Designing a nanobody against an NTF2 family protein

The target was a nuclear transport factor 2 (NTF2) family protein from Mycobacteriales, possibly a single domain of it. The site was a largely helical surface, bordered by loops, a little strand and the start of the chain. Every structure here is a model, and each effect on binding was calculated, not measured in an experiment.

Target sequence: MTTYTSPADAATFAADVEAITNESRVDDLLALFAADAVAEWIMDGAYDKHEGIDAIRAASIELVSVCSELGLHVRKTVQCADAENVVLTWTGGFGGAQNQFGTEIWTLRDGLVVRQQMYSYLDVRHSDSPLASVRLLGVAPKVIASLVKYRWRNGTLRK

The starting binder was a nanobody of 118 residues: EVQLVESGGGLVQAGGSLRLSCAASGSILSKSITRWYRQAPGKQRELVASITSSGRINYVDSVKGRFTISRDNAENTLYLQMNSLKPEDTAVYYCWDLGGSEDLRSYWGQGTQVTVSS

Modelled complex:
């Protein structure tokens, strides 16, 4: 396990996690975690919390298997880091697609990850896409109603 | 059933050396992530050293250069060579094994006492 305590260490960590993800190296992924680590994942609004390495192992084996089968490929970039934290963003998708986006917060202590937060979006579209509008209506119809109201007001004033 | 049995602890003078062993049954250590942890009285259990199935090794900063983790695949045994021992190394030392992909839990040994006198 590499100790990550500087900006160069954060870039190395990001490259390591990217390679682990793209190469489906589940053992190397699990080696990052402390025995009492916590992983919290939100994938398109579905929340999961995994407490301890045993729960993280079960969840990671499942996730890595799915991502390997579907041909996930990502590029991860450091957004910021301090002595205990590395914040990454990533883009990518399945089978060569480039429609996924995520943010990951990795909290380290004594060279091991004690908390990992992952926020993933599996199908990101421009806000003007008809599919994006239909999806948002299905999730938050009040937001769409309010948005339509204010866009109508602004469009009326611009006629 | 996985069982981990530590041995090699004892009393040693500061500056001395000890070699801890962890014999495993029911798990193949070369195909797993294995670690040494320690717990001093009244303190939380802390990582000492880790070795992955691929052989990648990590140490906590306080033991780097003094402790060496290793694995004997033929004997299915994990070792911790502890040199230049200090009184602050006094603790119960535990072997830990993550287990394989089909295991539902990781495994702990019973621990072996290491006492370093000044």
């Amino acid at each position: 396990m590499t100790t990550y305590t500087s900006p160069a260490d954060a870039a190395t960590f990001a490259a390591d996690v990217e390679a682990i993800t793209n190469e489906s190296r589940v053992d190397d992924l699990l080696a990052l975690f402390a025995a009492d680590a916590v992983a919290e994942w939100i994938m398109d609004g579905a929340y999961d919390k995994h407490e301890g390495i045993d729960a993280i192992r079960a969840a990671s084996i499942e996730l890595v298997s799915v991502c390997s089968e579907l041909g996930l490929h990502v590029r991860k970039t450091v957004q910021c880091a301090d002595a205990e934290n590395v914040v990454l963003t990533w883009t990518g998708g399945f089978g060569g697609a480039q429609n996924q986006f995520g943010t990951e917060i990795w909290t380290l202590r004594d060279g091991l990850v004690v908390r990992q937060q992952m926020y993933s979006y599996l199908d990101v579209r421009h806000s003007d896409s008809p599919l994006a509008s239909v999806r948002l209506l299905g999730v938050a119809p009040k937001v769409i109603a309010s948005l339509v109201k204010y866009r109508w007001r602004n469009g009326t004033l611009r006629k | 059933e996985v069982q981990l049995v530590e041995s090699g602890g004892g009393l040693v003078q500061a500056g001395g050396s000890l070699r801890l062993s962890c014999a495993a049954s029911g798990s193949i250590l070369s195909k797993s992530i294995t670690r040494w942890y320690r717990q001093a009285p009244g303190k939380q259990r802390e990582l000492v050293a880790s070795i992955t199935s691929s052989g990648r090794i990590n140490y906590v900063d306080s033991v780097k250069g003094r402790f060496t983790i290793s694995r004997d695949n033929a004997e299915n045994t994990l070792y911790l060579q502890m040199n230049s021992l200090k009184p602050e190394d006094t603790a119960v030392y535990y072997c830990w094994d993550l287990g394989g992909s089909e295991d539902l839990r990781s495994y702990w040994g019973q621990g072996t006492q290491v006492t370093v006198s000044s």

Residues are numbered sequentially along each chain, not by an antibody scheme. At the start, the binder's CDR1 lay over target Leu30, Ala31 and Phe33, CDR2 reached target Met1, and CDR3 met target Ile53, Asp54 and Arg57. The framework touched target Asp110 and Leu112. In each round, a script made changes to the best design so far, the current lead.

In round 1, W96F+L104R+R105K increased predicted affinity. All three changes were in CDR3. Binder Trp96 had rested against target Ile53, whereas the smaller Phe96 sat on target Ala35. Binder Leu104 had only grazed target Asp54 and Arg57, and its replacement, Arg104, made a backbone hydrogen bond to Arg57. Lys105 stayed as peripheral as the arginine before it. Elsewhere, binder Arg35 gained contact with target Leu112 and binder Ser101 with target Ile61, while binder Leu98 lost its packing against target Leu30 and Arg57. The interface seems to have resettled, but no single change can be credited. All three were carried forward.

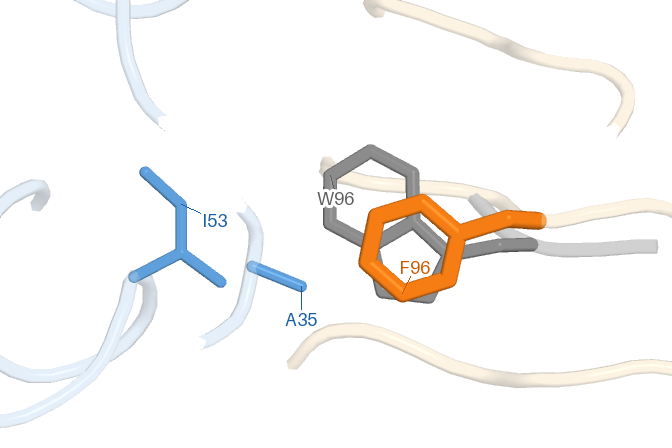
W96F is shown near target Ala35 and Ile53, with the old side chain in gray, the new one in orange and target residues in blue. Only one of the repeated predictions is pictured each time, with dashes for its possible hydrogen bonds; a bond that most other predictions lack is treated as absent in the text.

Round 2 brought G100N, which was predicted to strengthen binding greatly. Gly100 in CDR3 had brushed target Asp27, Arg57 and Ile61, and Asn100 made a backbone hydrogen bond to Arg57. Its neighbor, binder Ser101, now nestled against target Val26 and hydrogen bonded to target Asp27, which lost its bond to binder Ser53. Glycine leaves a backbone very flexible, so asparagine may have steadied the loop in a shape that presented Ser101 well. This design became the current lead.

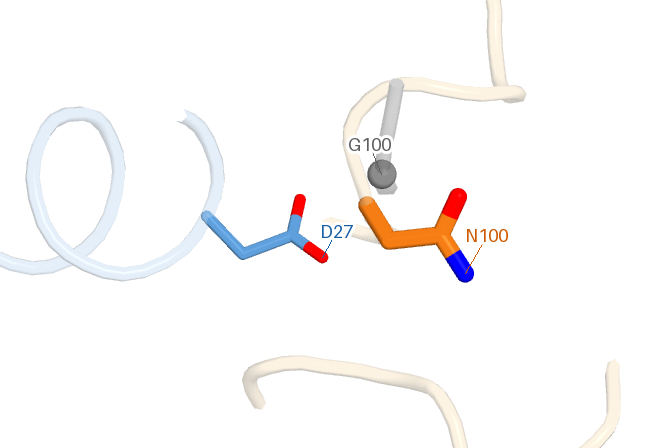
G100N is shown with target Asp27.

The CDR3 changes of round 3, L98V+K105N+S106L, were heavily disfavored by the calculation. In the current lead, binder Leu98 lay against target Ile53, binder Leu98 and Lys105 made backbone hydrogen bonds to target Arg57, and binder Ser106 bonded to target Asp54. The variant could not be placed reliably on the target, so there were no new contacts to inspect. Valine has less reach than leucine, and leucine lacks serine's hydroxyl, but the blame could not be divided among the changes. None was kept.

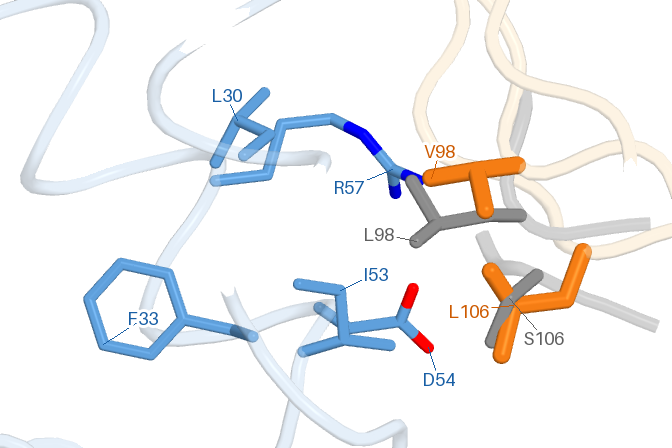
L98V and S106L are shown among target Leu30, Phe33, Ile53, Asp54 and Arg57.

With S101V in round 4, predicted affinity fell sharply. Binder Ser101 had fitted against target Val26 and Ile61 while bonding to target Asp27 through both backbone and side chain. Valine gave no trustworthy model of the complex. Although it might seem suited to those nonpolar neighbors, it adds a branch and cannot donate a side-chain hydrogen bond to a carboxylate, and either could have mattered. Serine stayed.

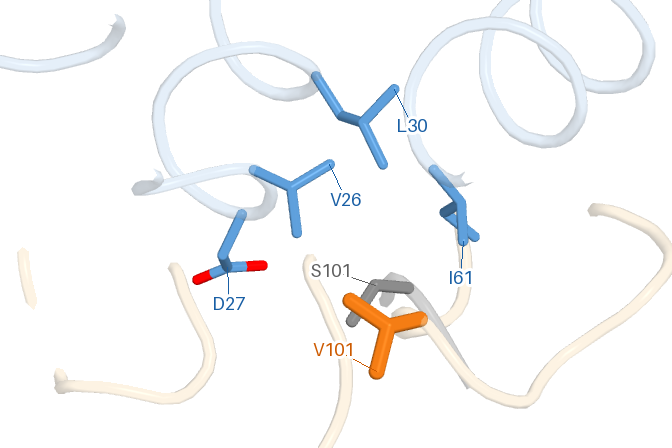
S101V is shown with target Val26, Asp27, Leu30 and Ile61.

Round 5 moved to CDR2 with R56K, which was expected to be a much weaker binder. Binder Arg56 had only skimmed target Met1 and Asp28, and Lys56 kept no consistent contact. Over in CDR3, binder Asp103, Arg104 and Lys105 lost their backbone hydrogen bonds to target Arg57. The charge was unchanged, and the local contacts did not explain this distant loss. The change was dropped.

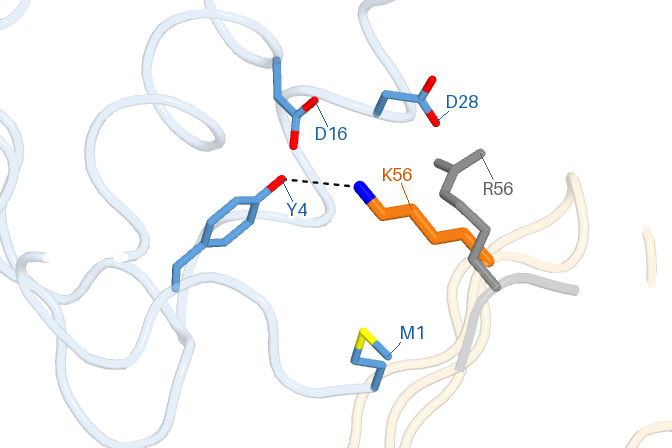
R56K is shown with target Met1, Tyr4, Asp16 and Asp28.

In round 6, I57N+N58L+S101T underperformed badly in silico. In CDR2, binder Ile57 had been lightly touching target Met1, and binder Asn58 the target's first residues, Asp110 and Gly111. Neither replacement held a steady contact. In CDR3, Thr101 still met target Ile61 but lost serine's contact with target Val26 and its bonds to target Asp27, which paired with binder Ser53 again. Binder Arg35 also came away from target Leu112. Threonine's extra methyl may have misplaced the hydroxyl, though the CDR2 changes could share responsibility. The current lead stood.

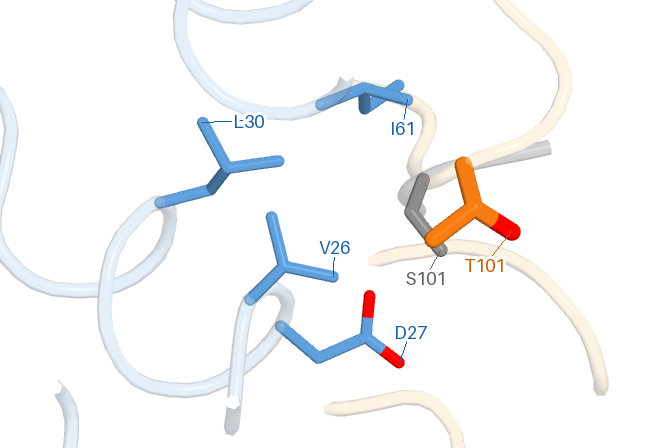
S101T is shown with target Val26, Asp27, Leu30 and Ile61.

S101Y, in round 7, was predicted to weaken binding severely, and no dependable binding geometry emerged. Tyrosine has a hydroxyl, but carries it at the far end of a large ring. It probably could not occupy the small space by target Val26 and Ile61 and still bond to target Asp27 as serine had. It was discarded.

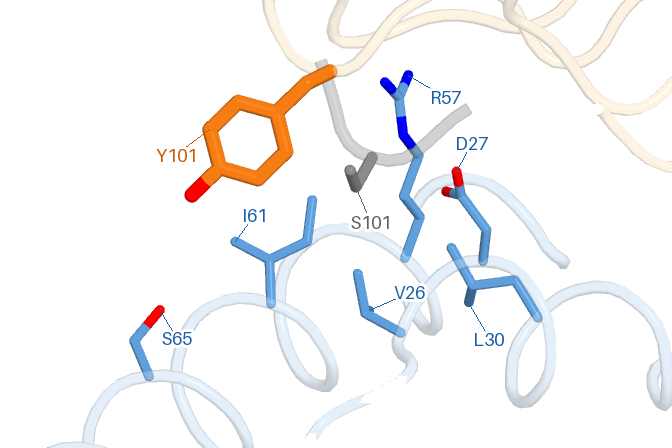
S101Y is shown with target Val26, Asp27, Leu30, Arg57, Ile61 and Ser65.

Round 8 tested R56N, and predicted affinity decreased steeply. The shorter, neutral Asn56 pressed against target Met1, which arginine had only skimmed, but binder Ser101 lost contact with target Val26. As with lysine, a change at this CDR2 position was accompanied by a loss in CDR3, for no evident reason. Arginine was retained.

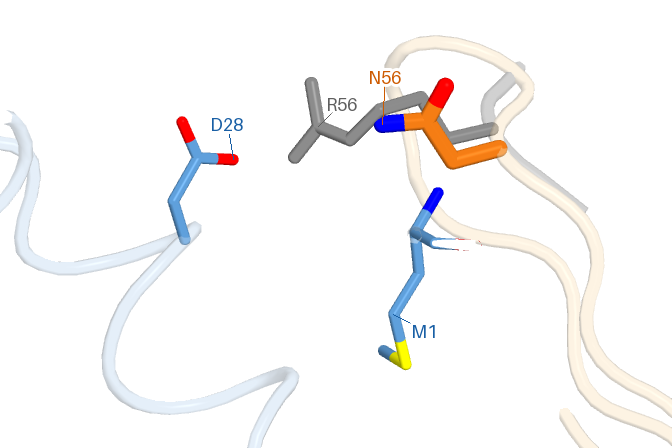
R56N is shown with target Met1 and Asp28.

The calculation strongly disfavored S106W in round 9. Binder Ser106 in CDR3 had held target Asp54 through backbone and side-chain hydrogen bonds, and the tryptophan variant found no convincing placement. A bulky ring in place of a small hydroxyl plausibly disrupted that pairing, a reading also consistent with the leucine in round 3. Serine remained.

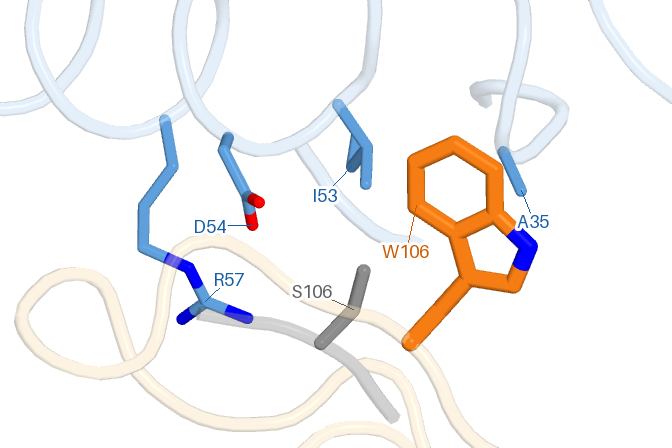
S106W is shown with target Ala35, Ile53, Asp54 and Arg57.

R56M, in round 10, left predicted affinity about the same. Binder Met56 brushed target Met1 as arginine had, without the faint contact with target Asp28. A positive charge therefore seemed unnecessary here. Yet length alone could not account for the pattern, since lysine is also long and flexible and had fared poorly. The current lead kept Arg56.

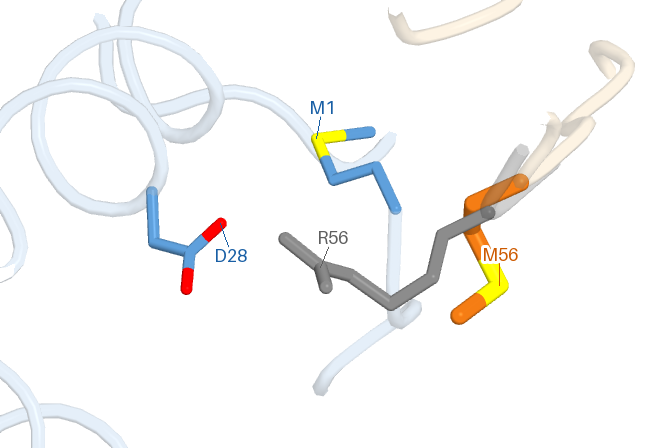
R56M is shown with target Met1 and Asp28.

In round 11, N100Q was expected to bind far more weakly. Binder Asn100 had made a backbone hydrogen bond to target Arg57, while the glutamine variant could not be modelled on the target with confidence. Glutamine offers the same amide one carbon farther out. Since asparagine had also surpassed glycine, its particular geometry may have supported the CDR3 loop. Asparagine was kept.

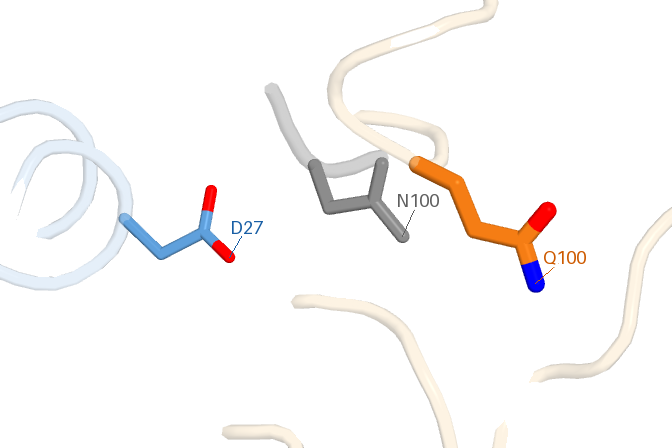
N100Q is shown with target Asp27.

L98T underperformed by a wide margin in silico in round 12. Binder Leu98 had covered target Ile53 and bonded through its backbone to target Arg57, but with threonine the binder's position became uncertain. Threonine, like the valine in round 3, is shorter and branches next to the backbone, so it may have been unable to reach that nonpolar surface. The change was set aside.

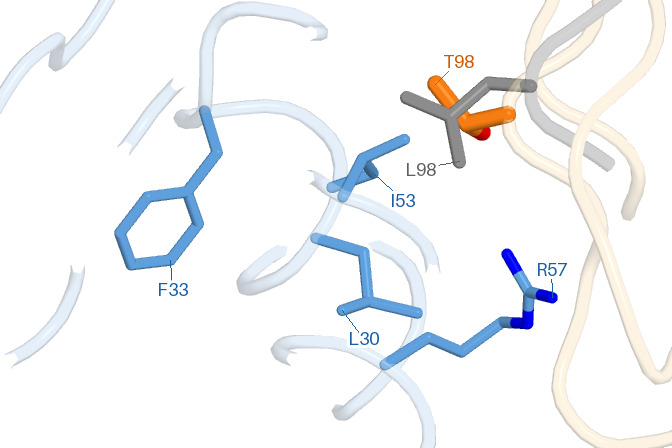
L98T is shown with target Leu30, Phe33, Ile53 and Arg57.

Round 13 introduced S101N, which caused a large drop in predicted affinity and left no reliable complex. Asparagine can donate hydrogen bonds, so polarity alone was evidently not enough to replace serine's fit against target Val26, Asp27 and Ile61. Every substitute tried here was larger than serine, suggesting a space with room for little beyond a small hydroxyl. The current lead was unchanged.

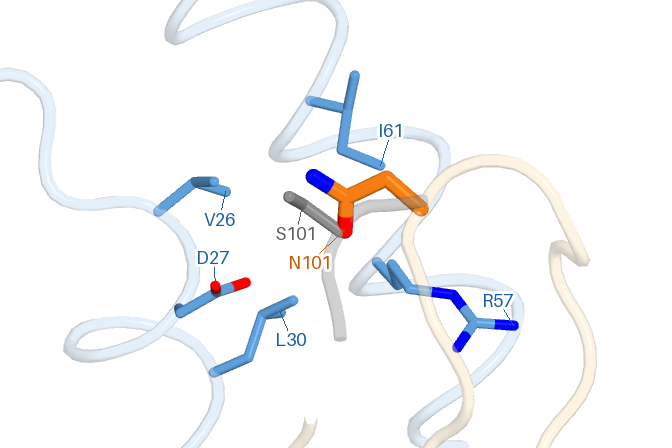
S101N is shown with target Val26, Asp27, Leu30, Arg57 and Ile61.

In round 14, T34V outperformed the current lead in silico. Neither threonine nor valine at this CDR1 position made lasting contact with the target. However, binder Thr52 in CDR2 came to rest on target Ala31, while binder Arg104 lost its backbone bond to target Arg57. Swapping a hydroxyl for a methyl preserves shape and may have improved packing within the nanobody, so the benefit was probably indirect. Val34 was carried forward.

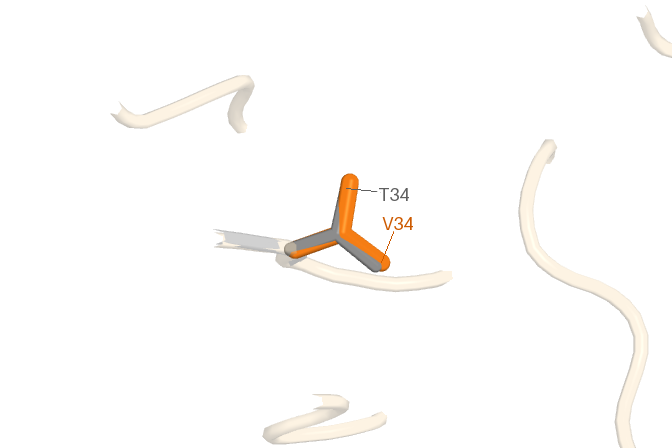
T34V is shown, with no target residue close enough to be drawn.

T52M, in round 15, was predicted to weaken binding. The longer Met52 in CDR2 kept threonine's contact with target Ala31 and also reached target Met1, and binder Arg104 regained its bond to target Arg57. But binder Ile33 lost contact with target Leu30. The extra bulk may have nudged CDR1 off that nonpolar patch, costing more than the new contacts returned. Threonine stayed.

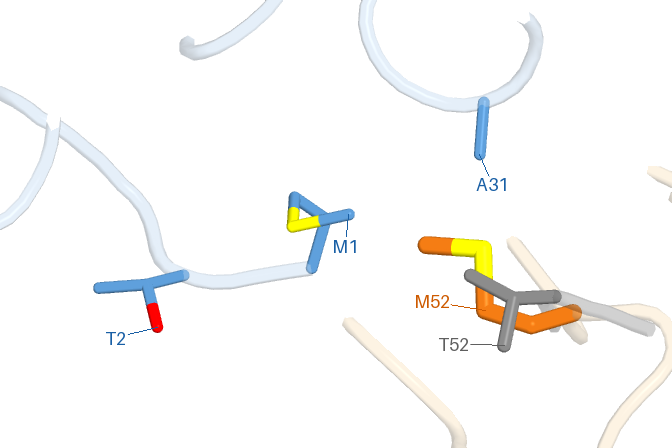
T52M is shown with target Met1, Thr2 and Ala31.

The best design overall came from round 14 and carried T34V+W96F+G100N+L104R+R105K. Its interface was modelled with confidence, and it was expected to be a much stronger binder than the starting nanobody.

Final sequence: EVQLVESGGGLVQAGGSLRLSCAASGSILSKSIVRWYRQAPGKQRELVASITSSGRINYVDSVKGRFTISRDNAENTLYLQMNSLKPEDTAVYYCFDLGNSEDRKSYWGQGTQVTVSS

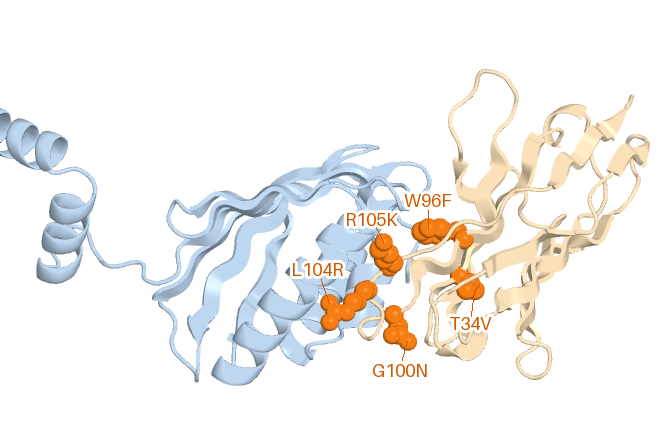
The whole final complex is shown with the target in pale blue, the binder in pale orange and the side chains that differ from the start as orange spheres.

For this target, the predictions favored a closely fitted CDR3. They preferred small hydroxyl side chains facing the target's aspartates: binder Ser101 at Asp27, tucked against Val26 and Ile61, and binder Ser106 at Asp54. They also favored binder Leu98, with its nonpolar side chain on target Ile53 and its backbone bonded to target Arg57, and asparagine at binder position 100, apparently for loop shape.

Around that core, the favored model placed binder Ile33 on target Leu30 and Ala31, a compact Thr52 on target Ala31, and Phe96 and Trp108 on target Ala35. Binder Arg35 bonded to the backbone of target Ala31 and Phe33 and joined binder Leu47 against target Leu112, while valine was preferred at binder position 34, away from the interface. Binder Glu46 remained close to the like charge of target Asp110, an untested possible liability. The predictions argued against larger residues at binder positions 52, 100, 101 and 106, short branched ones at 98, and lysine or asparagine at 56, where arginine and methionine fared about equally.